Design review of a nanobody against bacterial peptide deformylase

The target is bacterial peptide deformylase, the enzyme that removes the formyl group from the N-terminal methionine of newly made proteins. The site combines a helix end and nearby loops with the target's C-terminal helix and tail.

Target sequence: MAILAISKLGNPILRQKAVPLTPAEIKKASFQQLIDDMFETMYDEPGIGLAAPQVGRSQQLVVMDCPGEGGFPKTVLINPTIQFYGPEQVEGWEGCLSVDGLRGKVTRPSTVRVTGLDRNAKPFDFEASGLYAVCIQHELDHLIGKLFIDRMTDFSTLTQMDEFQKYWQKEPASVI

Starting nanobody: EVQLVESGGGLVQAGGSLRLSCVASGITISDYLFAWYRQPPGNERDWVATIFPSSTHYADSVKGRFTVSRDNAKNTLYLQMNSLEPEDTATYYCWDKFFEIWGQGTLVTVSS

Co-folded model of the target and the binder:
Amino acid sequence: MAILAISKLGNPILRQKAVPLTPAEIKKASFQQLIDDMFETMYDEPGIGLAAPQVGRSQQLVVMDCPGEGGFPKTVLINPTIQFYGPEQVEGWEGCLSVDGLRGKVTRPSTVRVTGLDRNAKPFDFEASGLYAVCIQHELDHLIGKLFIDRMTDFSTLTQMDEFQKYWQKEPASVI
Amino acid sequence: EVQLVESGGGLVQAGGSLRLSCVASGITISDYLFAWYRQPPGNERDWVATIFPSSTHYADSVKGRFTVSRDNAKNTLYLQMNSLEPEDTATYYCWDKFFEIWGQGTLVTVSS
């Protein structure tokens, strides 16, 4: 497995609409290797989610993993679509592997229903809540050229990590 | 203040074992994502392991030889290193994802 380079803020690929995959493309060995390489890259950073544009691939592919209480299972999302946003909102600190050294508070729906294809090109349809829902929205934004900084409404919370460590209190775990 | 303090480094013969500790304060190890990294002399930091609340992932170079464990009562992460090789010589760091805080590091030297 290979560690892939992360596309950083300013790279145009992060602002493009990613291309959907056909089942034939999904089944190719090279695409399955990309999925595995993306998981390895995500663990190496480390992170709990990674979208293909972040590794220089303008494709509708997301990998996520955050096992344990309050987390979510290992997940692969291909050609994903959010079908429903729940009415309840949650605010949390977000960071991004492509937006180095910054954190910001983002408010998002706390529940979503998402459809798409798994790594075997099989359809899925499930509802996610909490951290799972927030992470899905964060990663799917990459597939339409959006970053967490685009979702912020209070820019006074945009913070460099050195300052975050000093001033932003021991808060409960939240989406990164 | 959030702090991570590594200890347990030292000189060990090739084939030997060593256990490193990372004591956390101001942050609860059961609630957060942590990682072990190492920096060989004169080289960049390398990923060793990522620690989730209920699983651990290892770099290929250490799989089967290194094991992470935790003691939630002591708020401490451990890195058990077995079958050590000279290539494992490095300063070892623990790191917390949420605040991105590094410990000070603990030096491991593996002699042949």

All structures and outcomes here are computed, and none has been checked by experiment. Numbering runs sequentially along each chain, without an antibody scheme. Target residues are marked as such, and all others belong to the nanobody. Each variant is compared with the template, the best design up to that point.

The first variant is E100R in CDR3, where the glutamate forms a salt bridge with target R103, lies against target M161 and hydrogen-bonds through its backbone to target Q165. Predicted affinity is far lower. No reliable binding pose emerges, plausibly because arginine puts a positive charge beside target R103.

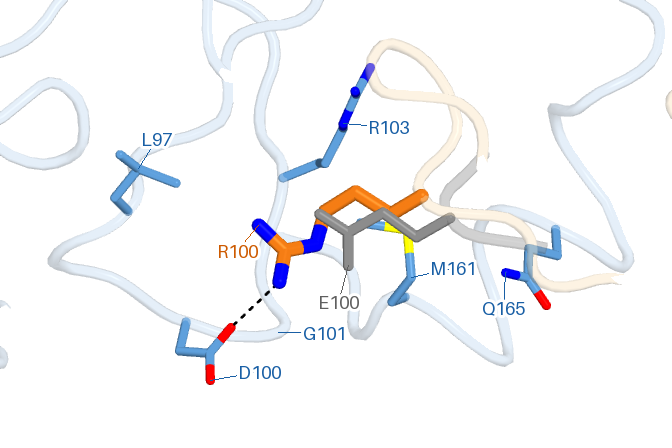
E100R near target R103, M161 and Q165, with the old side chain gray, the new one orange and target residues blue. The close-ups each come from a single predicted structure, whose polar contacts are dashed; only those that persist from model to model count as bonds in the text.

L33N changes a CDR1 leucine that rests on target P46. It is expected to hurt badly, and the nanobody can no longer be placed with confidence. A polar amide is probably a poor substitute for hydrocarbon against the proline ring.

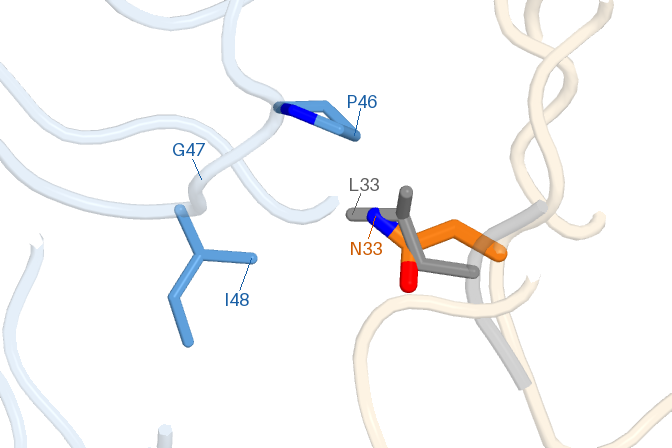
L33N laid onto the earlier design's pose, beside target P46, G47 and I48.

H57F/A59E alters CDR2, where H57 contacts target Y43 and A59 has no steady partner. The pair is predicted to be very harmful. The pose becomes uncertain, and the loss of the polar imidazole cannot be separated from the added negative charge.

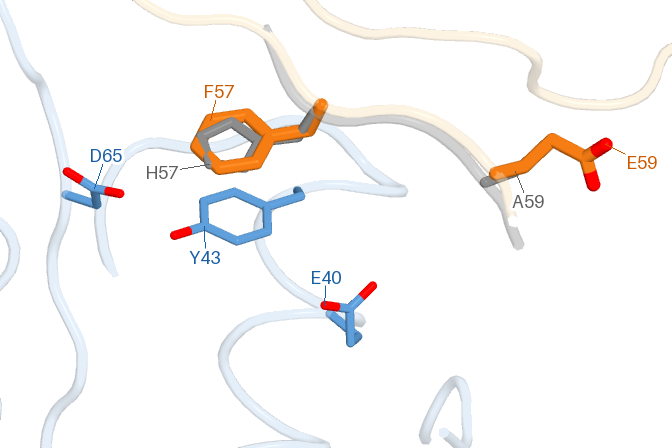
H57F/A59E with target E40, Y43 and D65.

F98M replaces a CDR3 ring that sits against target W93, F164, S174 and I176, with its backbone hydrogen-bonded to target R103. The mutation is predicted to be helpful and joins the template. Methionine keeps the backbone bond and lies along target A173, S174 and V175, while Y32 loses its packing against target A173 and K97 against target P46. A flexible side chain may follow the tail better than a rigid ring.

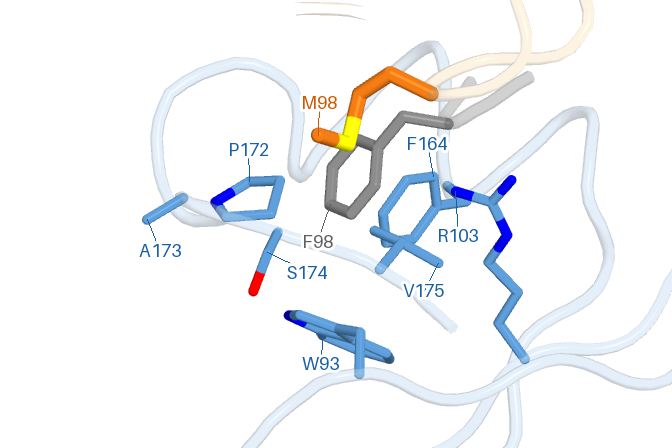
F98M among target W93, R103, F164 and tail residues P172 to V175.

P53I/K97H changes a CDR2 proline that grazes target P67 and G68, and a CDR3 lysine that hydrogen-bonds to the backbone of target P46 and, through its own backbone, to target R103. Predicted affinity is much lower, with no dependable pose. Histidine may lack lysine's reach, or proline may be shaping CDR2, but neither mutation is tested alone.

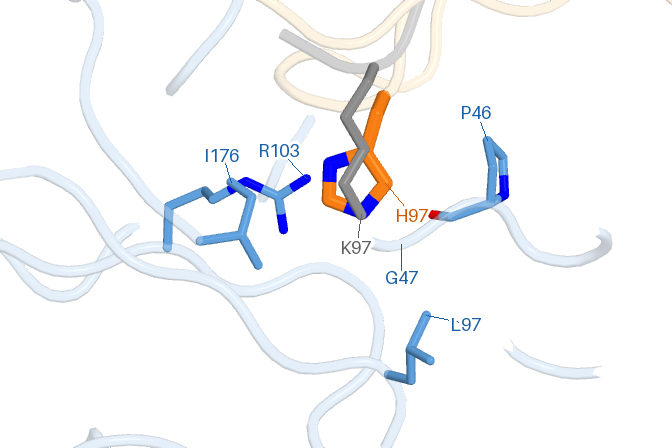
K97H with target P46, G47, R103 and I176.

In L33Y/S55N, the original leucine touches target P46, and the CDR2 serine only brushes target P67. This variant is expected to hurt severely. It yields no settled complex; tyrosine could be too bulky beside the target loop, though the asparagine may also contribute.

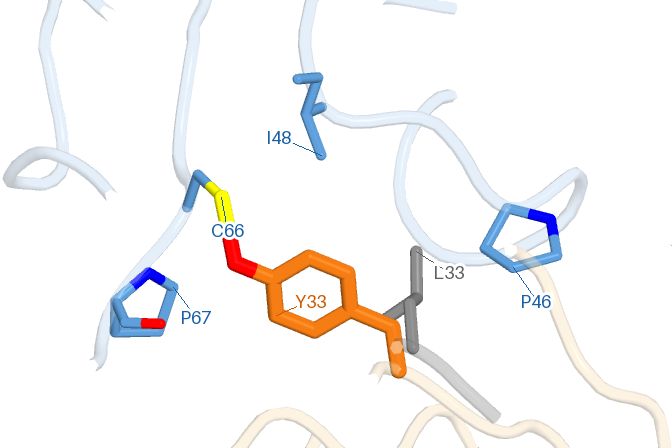
L33Y with target P46, I48, C66 and P67.

E100G removes the side chain that pairs with target R103 and leans on target M161. It is predicted to be strongly harmful, leaving the pose undefined. Glycine can supply neither contact and probably also loosens CDR3.

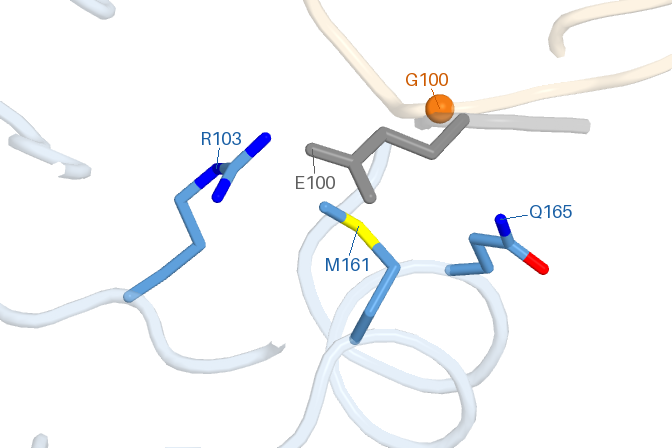
E100G with target R103, M161 and Q165.

H57R puts a longer, positive side chain where histidine meets target Y43. Predicted affinity is lower. Yet arginine keeps that contact, reaches target P67 and forms a salt bridge with target D65, while S55, M98 and F99 gain packing on target P67, F164 and W168, respectively. These contacts do not explain the decline, although ordering and desolvating an arginine may carry a cost.

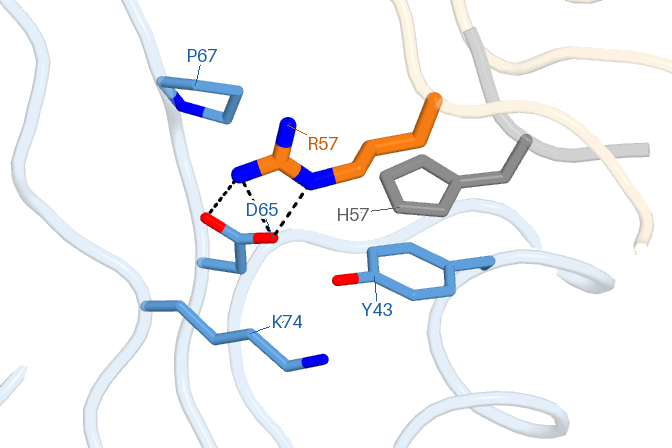
H57R with target Y43, D65 and P67.

P53T/I101V replaces the proline at the edge of target P67 and G68 and shortens a CDR3 isoleucine that contacts target Q165. Together they are expected to hurt greatly, and no trustworthy pose results. Both variants lacking P53 fare poorly, which suggests a role in loop shape, but each carries a second mutation.

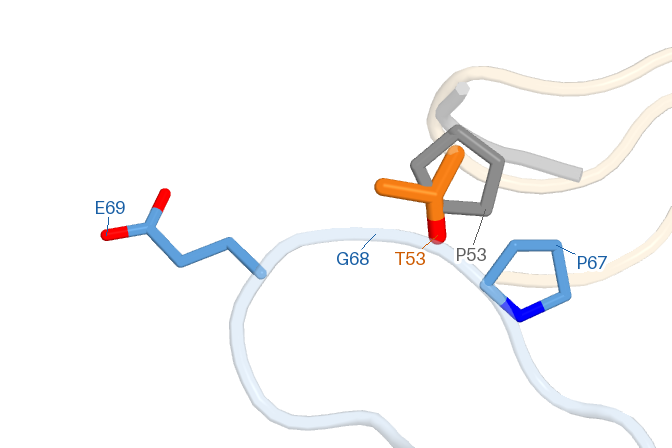
P53T with target P67, G68 and E69.

H57E swaps the histidine against target Y43 for an acid. Predicted affinity is far lower, and the binding arrangement is unresolved. Glutamate gives up the ring and may be repelled by target D65. Since arginine also loses ground, a compact, largely neutral ring seems to suit this spot better than either charge.

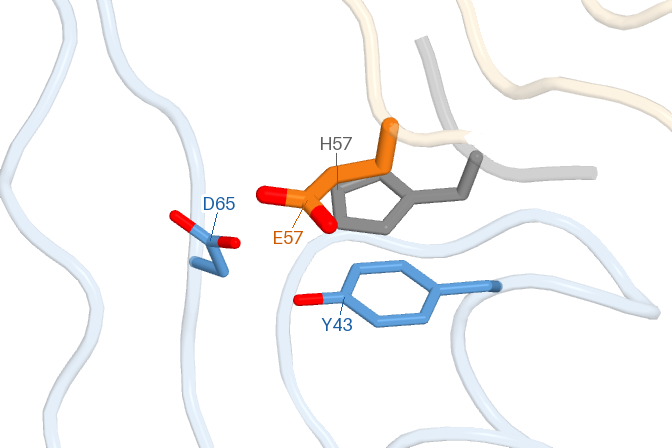
H57E with target Y43 and D65.

F52Y adds a hydroxyl to the CDR2 ring that contacts target Y43, D65, C66 and P67. It is expected to help and is carried forward alongside F98M. Tyrosine retains the packing, except on target D65, and hydrogen-bonds to the backbone of target G47. Nearby, S54 gains a backbone-to-backbone bond with target P67. The likely benefit is a polar anchor added without sacrificing the aromatic surface.

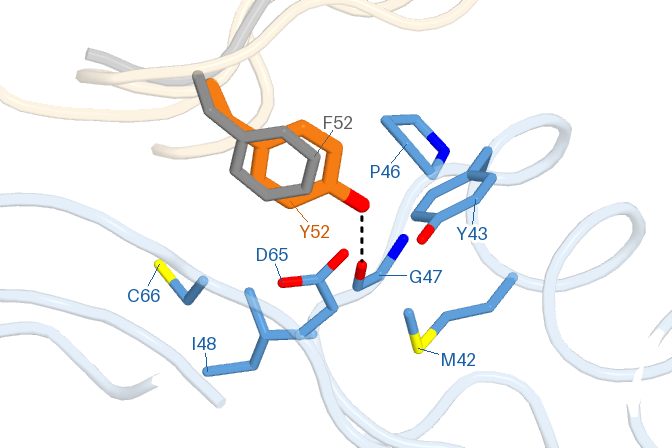
F52Y with target Y43, G47, D65 and C66.

A35L enlarges a CDR1 alanine that only just reaches target P46. The mutation is predicted to be very harmful. Leucine and K97 now pack against that proline, but T50 no longer does, and the bond between S54 and target P67 disappears. The extra bulk probably pushes CDR2 out of position.

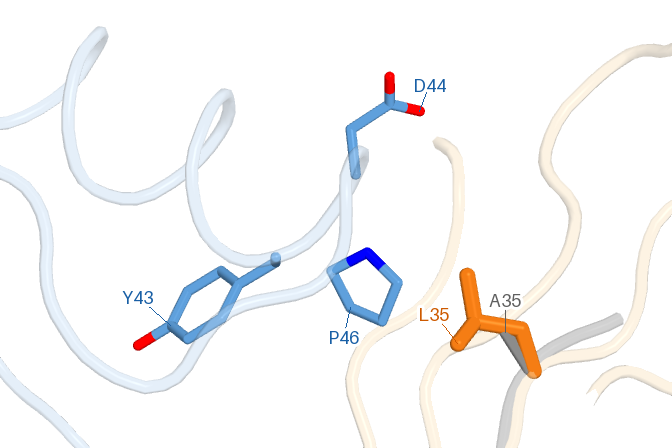
A35L with target Y43, D44 and P46.

S54G/I101L changes the CDR2 serine that touches target P67 and shares a backbone bond with it, along with the isoleucine against target Q165. Predicted affinity is higher, and this becomes the template. G54 keeps the backbone bond, while L101 makes only slight contact with target Q165, which framework V2 now meets. Y32 gains target I176 and L33 gains target G47, although E100 loses its salt bridge with target R103. Glycine may ease the turn, or leucine may let the nanobody settle differently; the credit cannot be divided.

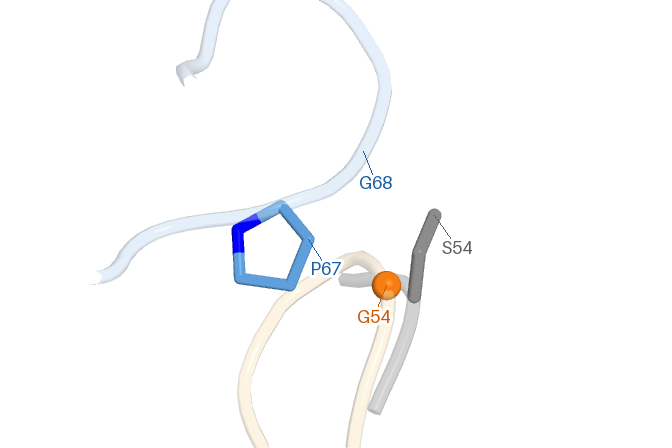
S54G with target P67 and G68.

F99M replaces the CDR3 ring lying on target F164, Q165 and Q169. It is expected to hurt considerably. Methionine keeps those partners and adds a backbone bond to target Q165, and Y32 gains a hydrogen bond to the backbone of target V175. However, V2 loses target Q165, and both Y32 and M98 lose target I176. The ring may brace CDR3 against the helix in a way that supports the neighboring contacts, so the swap that suits position 98 does not transfer.

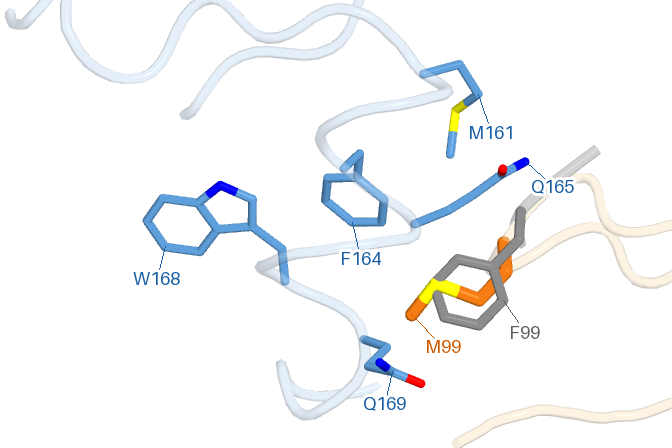
F99M with target F164, Q165 and Q169.

Y52F/E100L removes the hydroxyl bonded to target G47 and the charge of the glutamate that rests on target M161. Predicted affinity is much lower, with no convincing pose. Undoing F52Y probably contributes, but earlier templates hold a pose with F52, so E100L or the combination is also suspect.

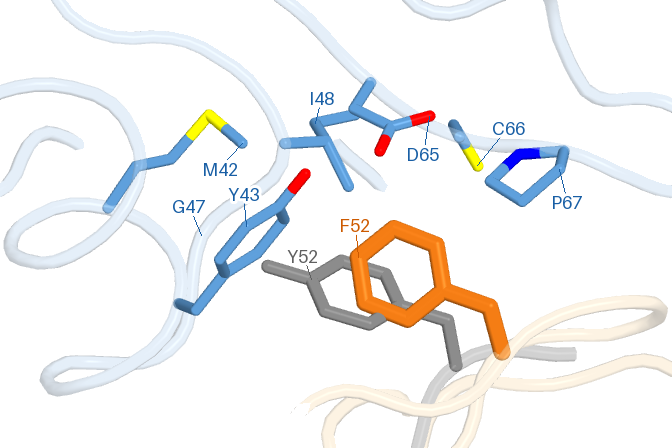
Y52F with target Y43, G47, C66 and P67.

L33I moves the branch point of the leucine that now spans target P46, G47 and I48. It is predicted to be harmless but offers no gain, so the template keeps leucine. Isoleucine retains only target P46. Y32 and M98 lose target I176, while M98 picks up target P172, S174 and V175. Aliphatic cover of target P46 appears to be the main need here.

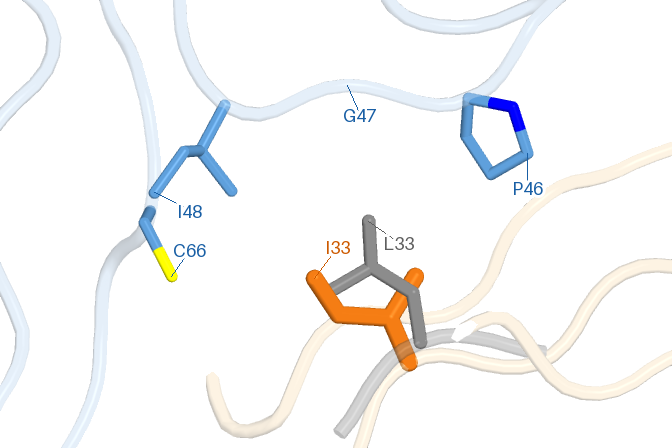
L33I with target P46, G47 and I48.

S55R lengthens the serine that now sits against target P67. The change is predicted to be highly harmful. Arginine keeps that contact and forms a salt bridge with target D65, E100 regains its bridge to target R103, and the F99 backbone bonds to target Q165. Meanwhile V2 shifts from target Q165 to target Q169, Y32 loses target I176, and L33 loses target G47. Lost packing may outweigh the new charge pairs, though the contacts do not clearly account for so large a drop.

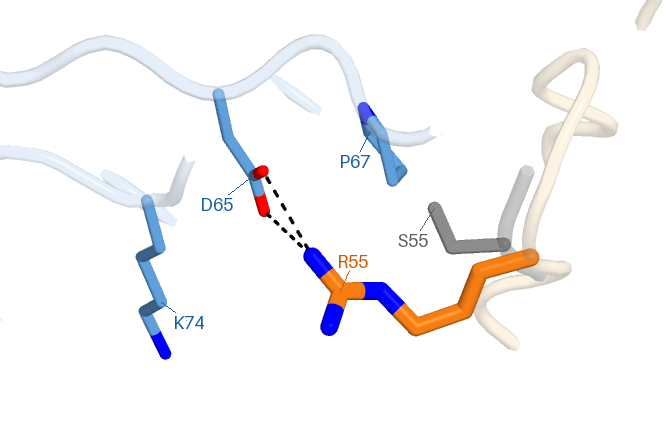
S55R with target D65, P67 and K74.

L33I/E100G alters the leucine on target P46, G47 and I48 together with the glutamate on target M161. Predicted affinity is lower. I33 again holds only target P46, G100 scarcely reaches target M161, and V2, Y32 and M98 lose target Q165, I176 and A173, respectively. Because L33I alone is neutral, glycine is the likelier cause, suggesting that E100 matters for packing or loop shape even without its salt bridge.

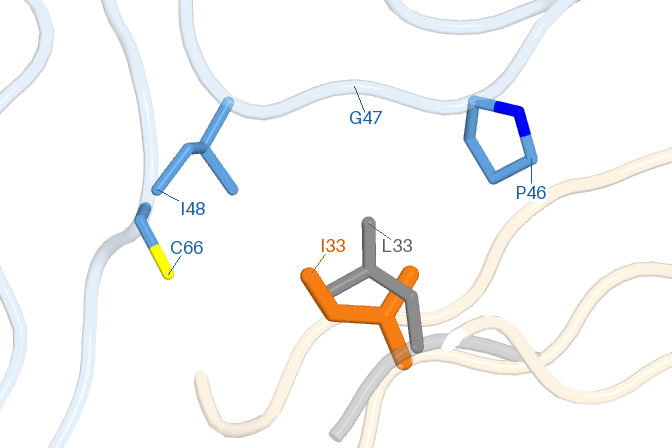
L33I, from the L33I/E100G variant, with target P46, G47 and I48.

The best design overall is F52Y/S54G/F98M/I101L, which has a confidently modelled interface and far higher predicted affinity than the starting nanobody.

Final sequence: EVQLVESGGGLVQAGGSLRLSCVASGITISDYLFAWYRQPPGNERDWVATIYPGSTHYADSVKGRFTVSRDNAKNTLYLQMNSLEPEDTATYYCWDKMFELWGQGTLVTVSS

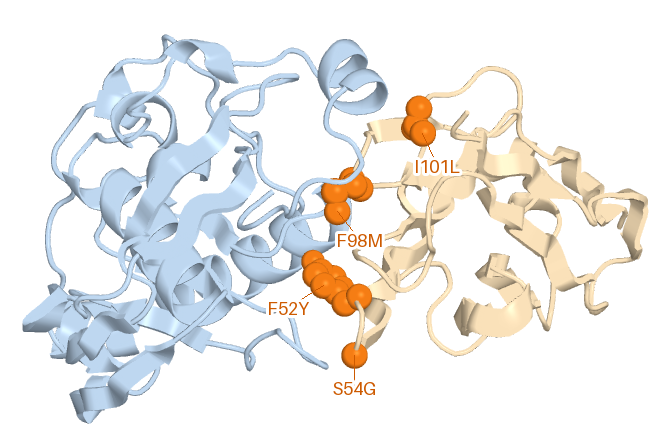
The final complex, with the target pale blue, the nanobody pale orange and the side chains that differ from the start as orange spheres.

The predictions favor a binder that fits closely around target Y43 to I48 and hydrogen-bonds to the backbone there. L33, T50 and W95 cover target P46, W47 and H57 meet target Y43, and Y37, T50, Y52 and K97 supply the hydrogen bonds, although Y37, W47, T50 and W95 are untested by mutation. Position 33 is best served by leucine or isoleucine, 35 by a small side chain, 52 by tyrosine and 57 by histidine. Against the target's C-terminal helix and tail, the preferred CDR3 has flexible methionine at 98, aromatic phenylalanine at 99 and glutamate at 100. G54 and L101 are favored as a pair, and keeping P53 and K97 is prudent, though that evidence comes only from double mutations.

The predictions disfavor a polar residue at 33, bulk at 35, an acid at 57, loss of the ring at 99, and arginine or glycine at 100. They also disfavor arginine at 55 or 57: each forms a salt bridge with target D65, and each lowers predicted affinity.